Client: My target is a MIP18 family-like domain-containing protein from Nautiliaceae: MDFFKIIQTIESVQHPAIATSLVNLGILQDIDFEDNTVKATFVWPFANIPIKDQLINSVKAPLENMGLNFEYDERIMDEAEREKFLELEKKYWKGGPAACGA

My starting minibinder is: SPPLSAEQEFRAFYRFMEEAGGRAEARGIRAFRRGEPVDDILREARRDFKRKARLREDFFASEAAIDEAAAFVVEQVREVLAHQ

This is the structural model for those sequences.
């Protein structure tokens, strides 16, 4: 198994509205591998995230295209994790006309 | 005692890559703040990563594998510098 390709795939998944990876944002943590299965934890900044399914699939689909299974747990960010997420969100925000380099 | 499992090897490899990437980014930011040209920063990051990776034959079976991993780390540094 090419462990680098797994890491490259996971670390390349960016948030659709924030120009950095889900790993850097702290949304995806505790990445592990066992028996052709990638395991991870989605750590949500808030209880209500309308794009959860989109974010989960953005990781799952490319791993499945590599012939790997994907299993995950979920939890909510603690205060320190959320503060870091909000800082990164502000710094890397893609969305809106201002973010397009206006 | 049992040999390391694939899971344990993956964890060790992932830790190596995260630590190497974090060091490269931190050094890159400091060099950028000192006014060093981005191309020189990226070249040094590539050189430093490859030097460390060559010591880990357990992670990298070839120079080509090292080159791929180095390119990935260099692109992470480039992205970080673009947002400074």

Where do they meet?

Consultant: The structures and binding outcomes here are all computed, and none has been measured. Binder helices 1 and 3 lie against a target helix bearing Phe3, Phe4, Ile6 and Ile7, along with the charged Lys5 and Glu11. Beside it runs the target's Ile31 to Asp35 stretch, partly a strand, which mixes hydrophobic and acidic side chains. The target's Tyr92 meets the end of helix 3.

Client: Binder Phe13, in helix 1, rests on target Phe3, Phe4 and Ile7. Does Phe13Arg weaken or strengthen the grip?

Consultant: It weakens the predicted grip greatly. No reliable bound arrangement emerges, probably because arginine brings a charge into a hydrophobic patch.

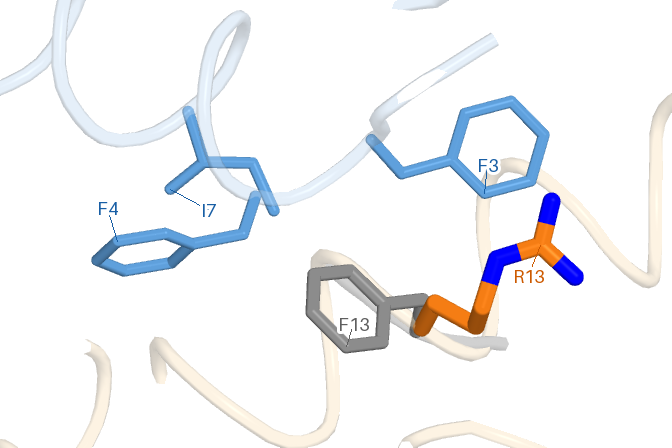
Phe13Arg overlaid on the earlier pose, with the old side chain gray, the new one orange, and target Phe3, Phe4 and Ile7 blue. The close-ups each come from a single predicted structure, whose polar contacts are dashed; the discussion ignores those that don't recur across predictions.

Client: Does Phe13Tyr, on that same patch, make this a weaker binder?

Consultant: Yes, it is predicted to be far weaker, with no dependable placement. Tyrosine only adds a hydroxyl to the ring, which suggests that the patch lacks either room or a hydrogen-bond partner for it.

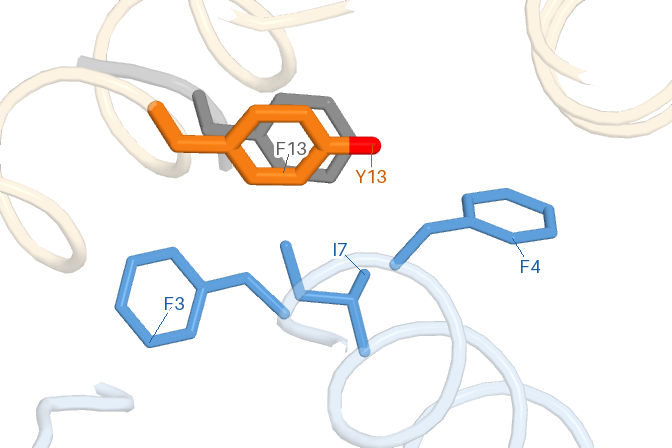
Phe13Tyr with target Phe3, Phe4 and Ile7.

Client: Binder Phe10, also in helix 1, sits among target Phe3, Ile6, Ile7, Ile31, Asp32 and Phe33. Could Phe10His cost some grip?

Consultant: Yes, the modelled grip loosens sharply, and the binder's position becomes uncertain. Histidine's smaller, more polar ring is probably a poor filler for this pocket between helix and strand.

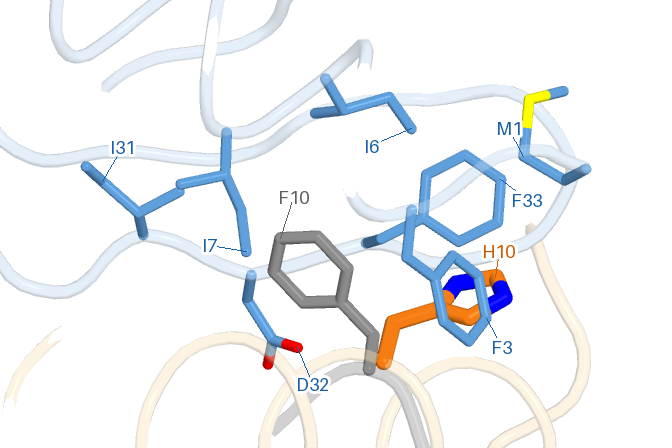
Phe10His overlaid on the earlier pose, amid target Phe3, Ile6, Ile7, Ile31 and Phe33.

Client: Is Phe10Ile, in the same pocket, worth synthesizing for tighter binding?

Consultant: No, it is expected to bind far worse, and no convincing complex forms. Isoleucine is hydrophobic too, so the pocket seems also to need the reach or flat shape of phenylalanine.

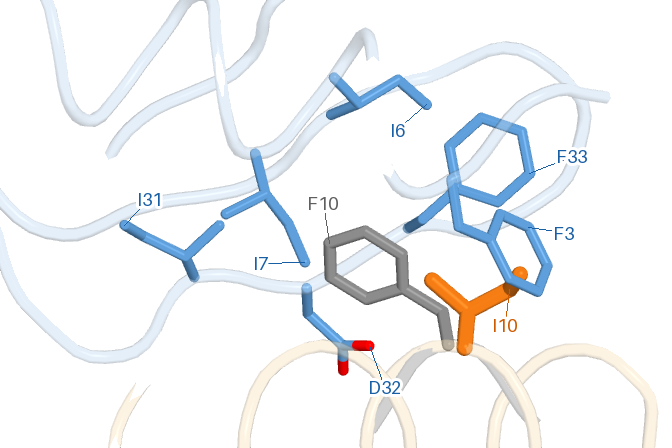
Phe10Ile overlaid on the earlier pose, amid target Phe3, Ile6, Ile7, Ile31 and Phe33.

Client: Binder Glu9 leans on target Phe3, which is also part of the patch under binder Phe13. Would Glu9Arg with Phe13Tyr improve our hit?

Consultant: No, that is a large predicted setback, with no clear docking. Phe13Tyr does similar harm alone, so the effect of Glu9Arg remains unknown.

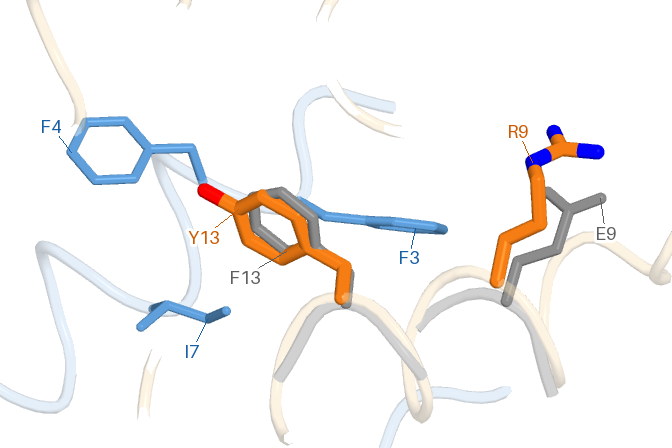
Glu9Arg and Phe13Tyr overlaid on the earlier pose, with target Phe3, Phe4 and Ile7.

Client: Glu9Val with Phe10Tyr changes that contact with target Phe3 and the ring in the pocket. Does this variant bind less or more avidly?

Consultant: Less avidly, by prediction, and it docks differently. Binder Val9 meets target Pro50 and Ile51, while Tyr10 lies against target His15, Ala17, Ile51, Glu89 and Trp93, hydrogen-bonding to Glu89. The hydroxyl may suit the original pocket poorly, though the two swaps cannot be separated.

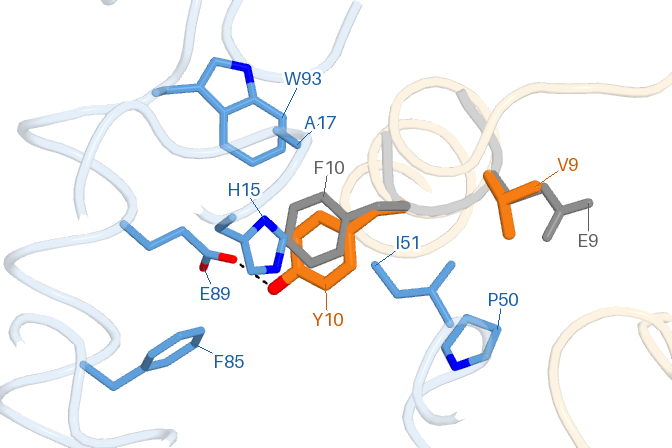
Glu9Val and Phe10Tyr, with the old binder overlaid on the new pose, near target His15, Ala17, Pro50, Ile51, Glu89 and Trp93.

Client: Binder Glu68, in helix 3, touches target Phe4 and forms a salt bridge with Lys5. Does Glu68Trp, together with Phe13Glu on the hydrophobic patch, weaken or strengthen the grip?

Consultant: The pair weakens the computed grip severely, leaving no trustworthy pose. Burying an acid and giving up a salt bridge could both contribute.

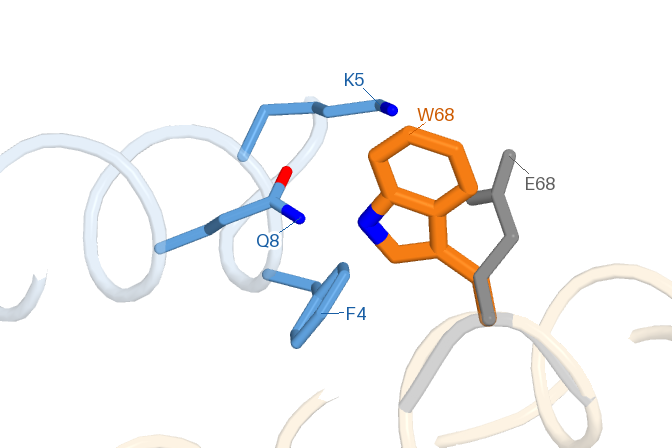
Glu68Trp overlaid on the earlier pose, with target Phe4, Lys5 and Gln8.

Client: Binder His83, at the end of helix 3, rests on target Tyr92, and binder Glu9 on target Phe3. Does Glu9Gln with His83Asn make a weaker binder?

Consultant: Yes, much weaker in the prediction. Asn83 still meets Tyr92, but Gln9 only grazes Phe3, and binder Phe72 loses touch with target Glu11. These modest changes do not readily explain so large a drop.

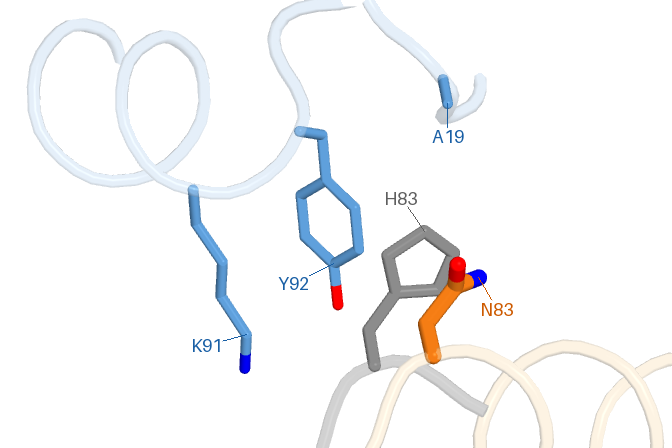
His83Asn with target Ala19, Lys91 and Tyr92.

Client: Binder Ala69, in helix 3, sits against target Phe4. Could Ala69Met cost some grip?

Consultant: Yes, the predicted grip loosens greatly, and the binder has no assured position. There is probably too little space beside Phe4 for a long side chain.

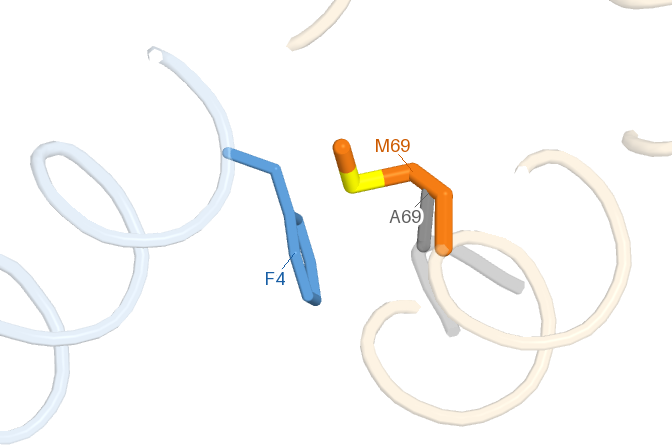
Ala69Met with target Phe4.

Client: Is it worth making Phe10Asn with Ala69Leu, changing both the pocket residue and that neighbour of target Phe4?

Consultant: No, expect far worse binding, with no credible complex. Asparagine likely underfills the pocket and leucine may crowd Phe4, but the blame cannot be divided.

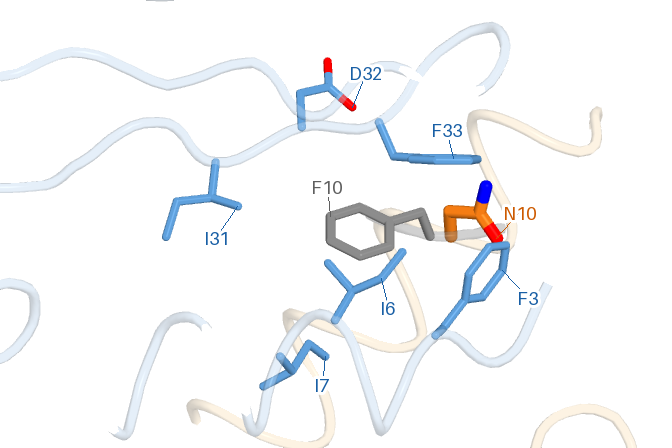
Phe10Asn overlaid on the earlier pose, amid target Phe3, Ile6, Ile7, Ile31 and Phe33.

Client: Binder Ser5, in a loop, has no steady target contact, and Ala6, in helix 1, just brushes target Phe3. Would Ser5Thr with Ala6Glu improve on the starting design?

Consultant: Yes, it is a predicted improvement and becomes the best design so far. Glu6 lies against target Phe3 and Phe33 and hydrogen-bonds to the backbone of Asp35, although binder Met17 loses contact with target Ile7. A backbone amide can donate to a carboxylate even in an acidic stretch, which may explain the gain. Thr5 makes no lasting contact, but neither swap is isolated, and both carry forward.

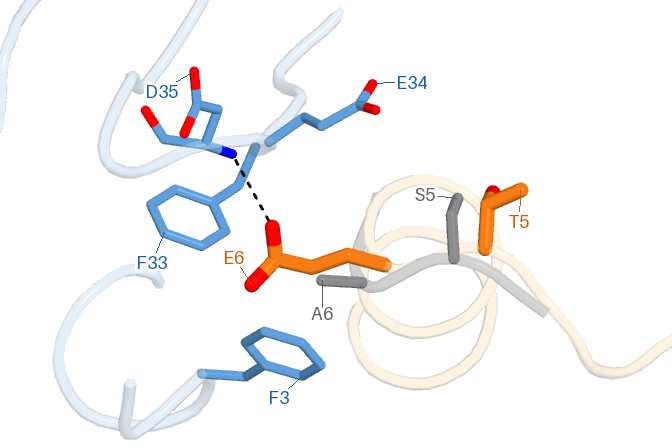
Ser5Thr and Ala6Glu with target Phe3, Phe33, Glu34 and Asp35.

Client: With Phe10Leu replacing the ring between the target's helix and strand, does that design bind less or more avidly?

Consultant: Far less avidly, as modelled, and its placement is unreliable. Like isoleucine, leucine is hydrophobic but apparently cannot reproduce the packing of a broad, flat ring.

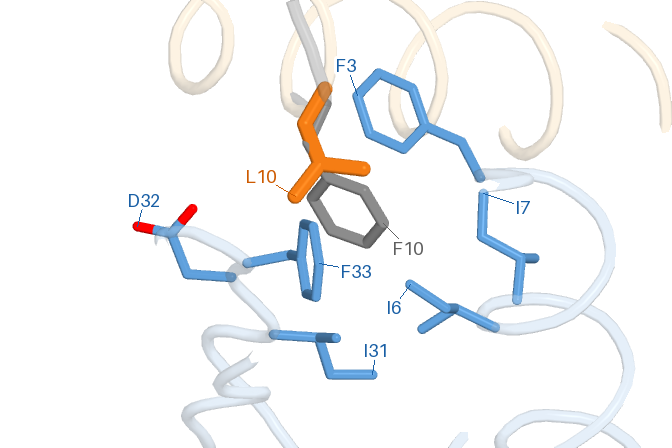
Phe10Leu overlaid on the earlier pose, amid target Phe3, Ile6, Ile7, Ile31 and Phe33.

Client: Does His83Arg alone, at the contact with target Tyr92, weaken or strengthen the grip of the best design so far?

Consultant: It weakens the predicted grip greatly. Arg83 finds no stable partner and the binder shifts. The histidine ring against Tyr92 may help hold this end of helix 3 in place.

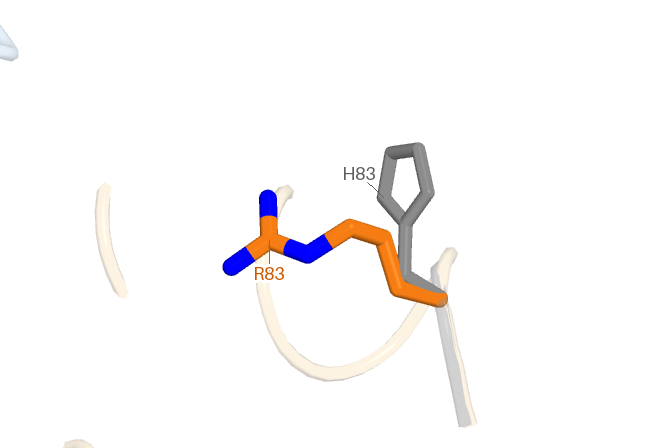
His83Arg, with the old binder overlaid on the new pose.

Client: Does Phe10Arg, in the pocket lined by target Ile6, Ile7 and Ile31, make a weaker binder?

Consultant: Yes, far weaker by computation, with no well-defined bound state. Target Asp32 is nearby, but it probably cannot offset the cost of burying a charge among hydrophobic side chains.

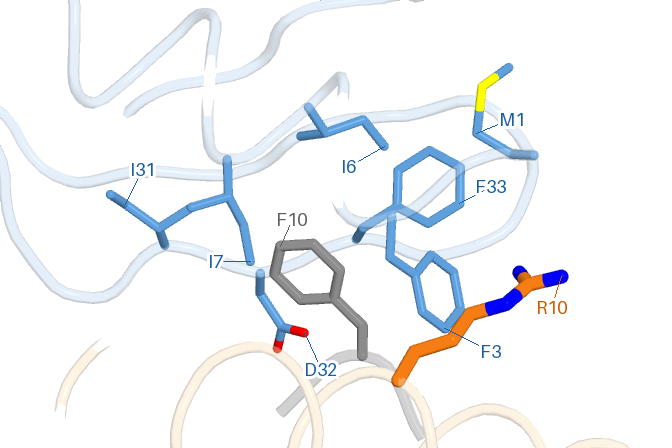
Phe10Arg overlaid on the earlier pose, amid target Phe3, Ile6, Ile7, Ile31, Asp32 and Phe33.

Client: Binder Glu18, in helix 1, lies close to target Glu11, another acid. Could Glu18Arg cost some grip?

Consultant: No, the predicted grip tightens. Arg18 forms a salt bridge with Glu11, while binder Phe72 loses its contact with that residue. Turning repulsion into attraction is the likely benefit. Glu18Arg joins Ser5Thr and Ala6Glu in the best design so far.

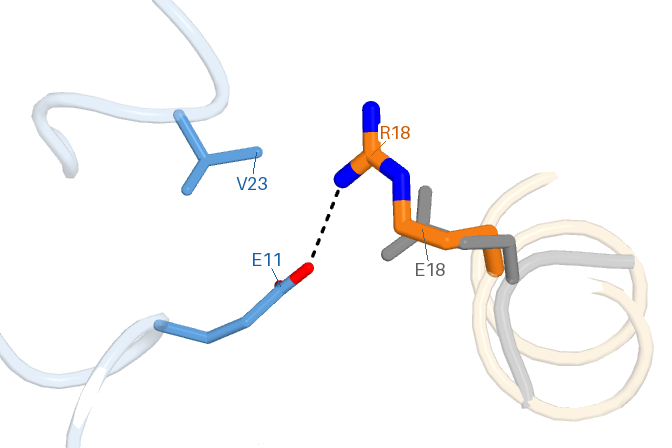
Glu18Arg with target Glu11 and Val23.

Client: In that design, binder Glu7 in helix 1 lies against the acidic target residues Asp32 and Glu34. Is Glu7Ser worth synthesizing for tighter binding?

Consultant: Yes, likely worth it, as predicted binding improves. Ser7 hydrogen-bonds to Asp32 and still touches Glu34, so a small neutral side chain probably relieves repulsion while keeping a polar contact. Binder Glu6 now also touches Glu34. At target Glu11, binder Phe72 regains contact and binder Gln76 loses a hydrogen bond. The swap is kept.

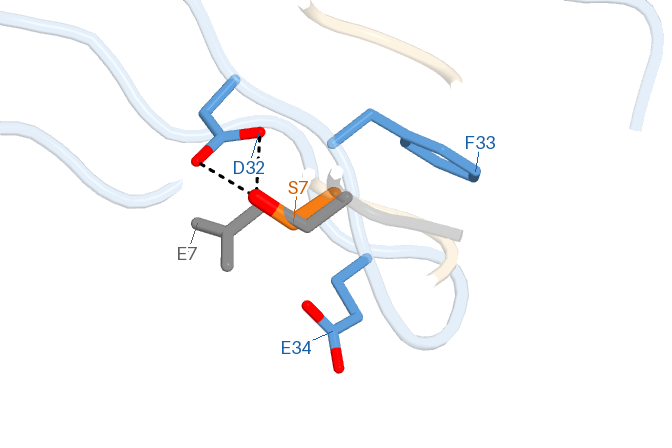
Glu7Ser with target Asp32, Phe33 and Glu34.

Client: Binder Glu6 now meets target Phe3, Phe33, Glu34 and the Asp35 backbone, while binder Phe10 fills its pocket. Does Glu6Gln with Phe10Asn bind less or more avidly than the best design so far?

Consultant: Far less avidly, according to the prediction. Gln6 has no steady contact, and Asn10 keeps only target Phe3 and a hydrogen bond to the Phe33 backbone. Binder Ser7, Glu9 and Arg11 also lose their packing against target Glu34, Phe3 and Asp32, respectively. The new hydrogen bond seems a poor trade for a filled pocket, though either swap may contribute.

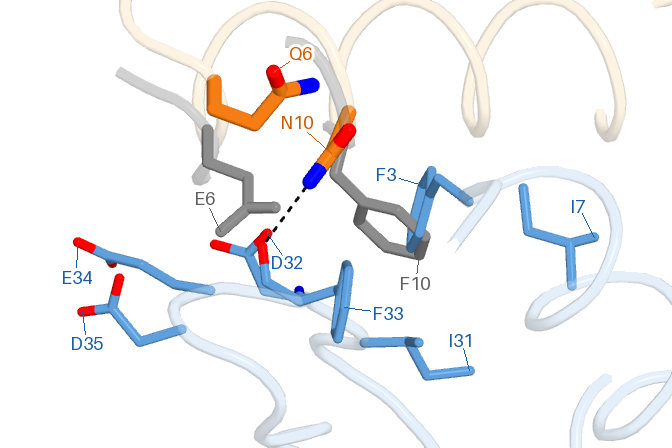
Glu6Gln and Phe10Asn with target Phe3, Ile7 and Ile31 through Asp35.

Client: Which design comes out best overall?

Consultant: The one carrying Ser5Thr, Ala6Glu, Glu7Ser and Glu18Arg. It has a confidently modelled interface and is predicted to bind far better than the start. Its sequence is: SPPLTESQEFRAFYRFMREAGGRAEARGIRAFRRGEPVDDILREARRDFKRKARLREDFFASEAAIDEAAAFVVEQVREVLAHQ

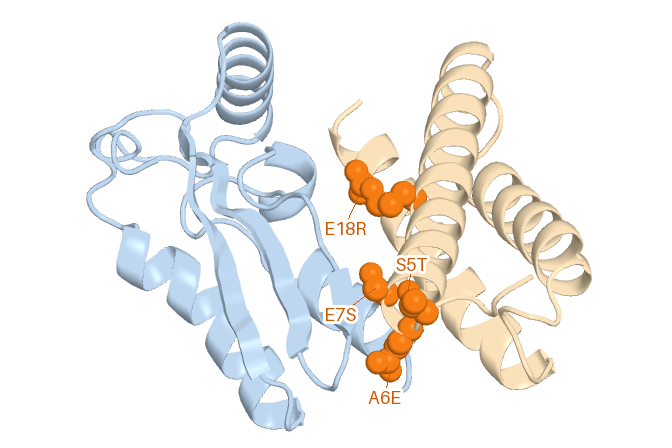
The whole final complex, with the target pale blue, the binder pale orange, and side chains that differ from the start as orange spheres.

Client: What does this target want from a binder?

Consultant: The predictions favor a closely fitted hydrophobic centre, with phenylalanine at binder position 10, between the target's helix and strand, and at 13, over target Phe3, Phe4 and Ile7. They also favor a small residue such as alanine at 69 beside target Phe4, and histidine at 83 against target Tyr92.

Around that centre, they favor side chains that suit the target's acids: arginine at binder position 18 facing Glu11, and a small neutral hydrogen-bonder at 7 facing Asp32. Glutamate at 6, which reaches the target's backbone, is favored in company with threonine at 5. The best design also retains salt bridges from binder Arg11 and Glu68 to target Asp32 and Lys5, and packing from binder Glu9, Tyr14, Met17 and Phe72, though no variant isolates their value.

The predictions argue against charged or more polar replacements for either central phenylalanine, aliphatic substitutes at 10, bulk at 69, arginine at 83, and acids at 7 or 18, where they face the target's own.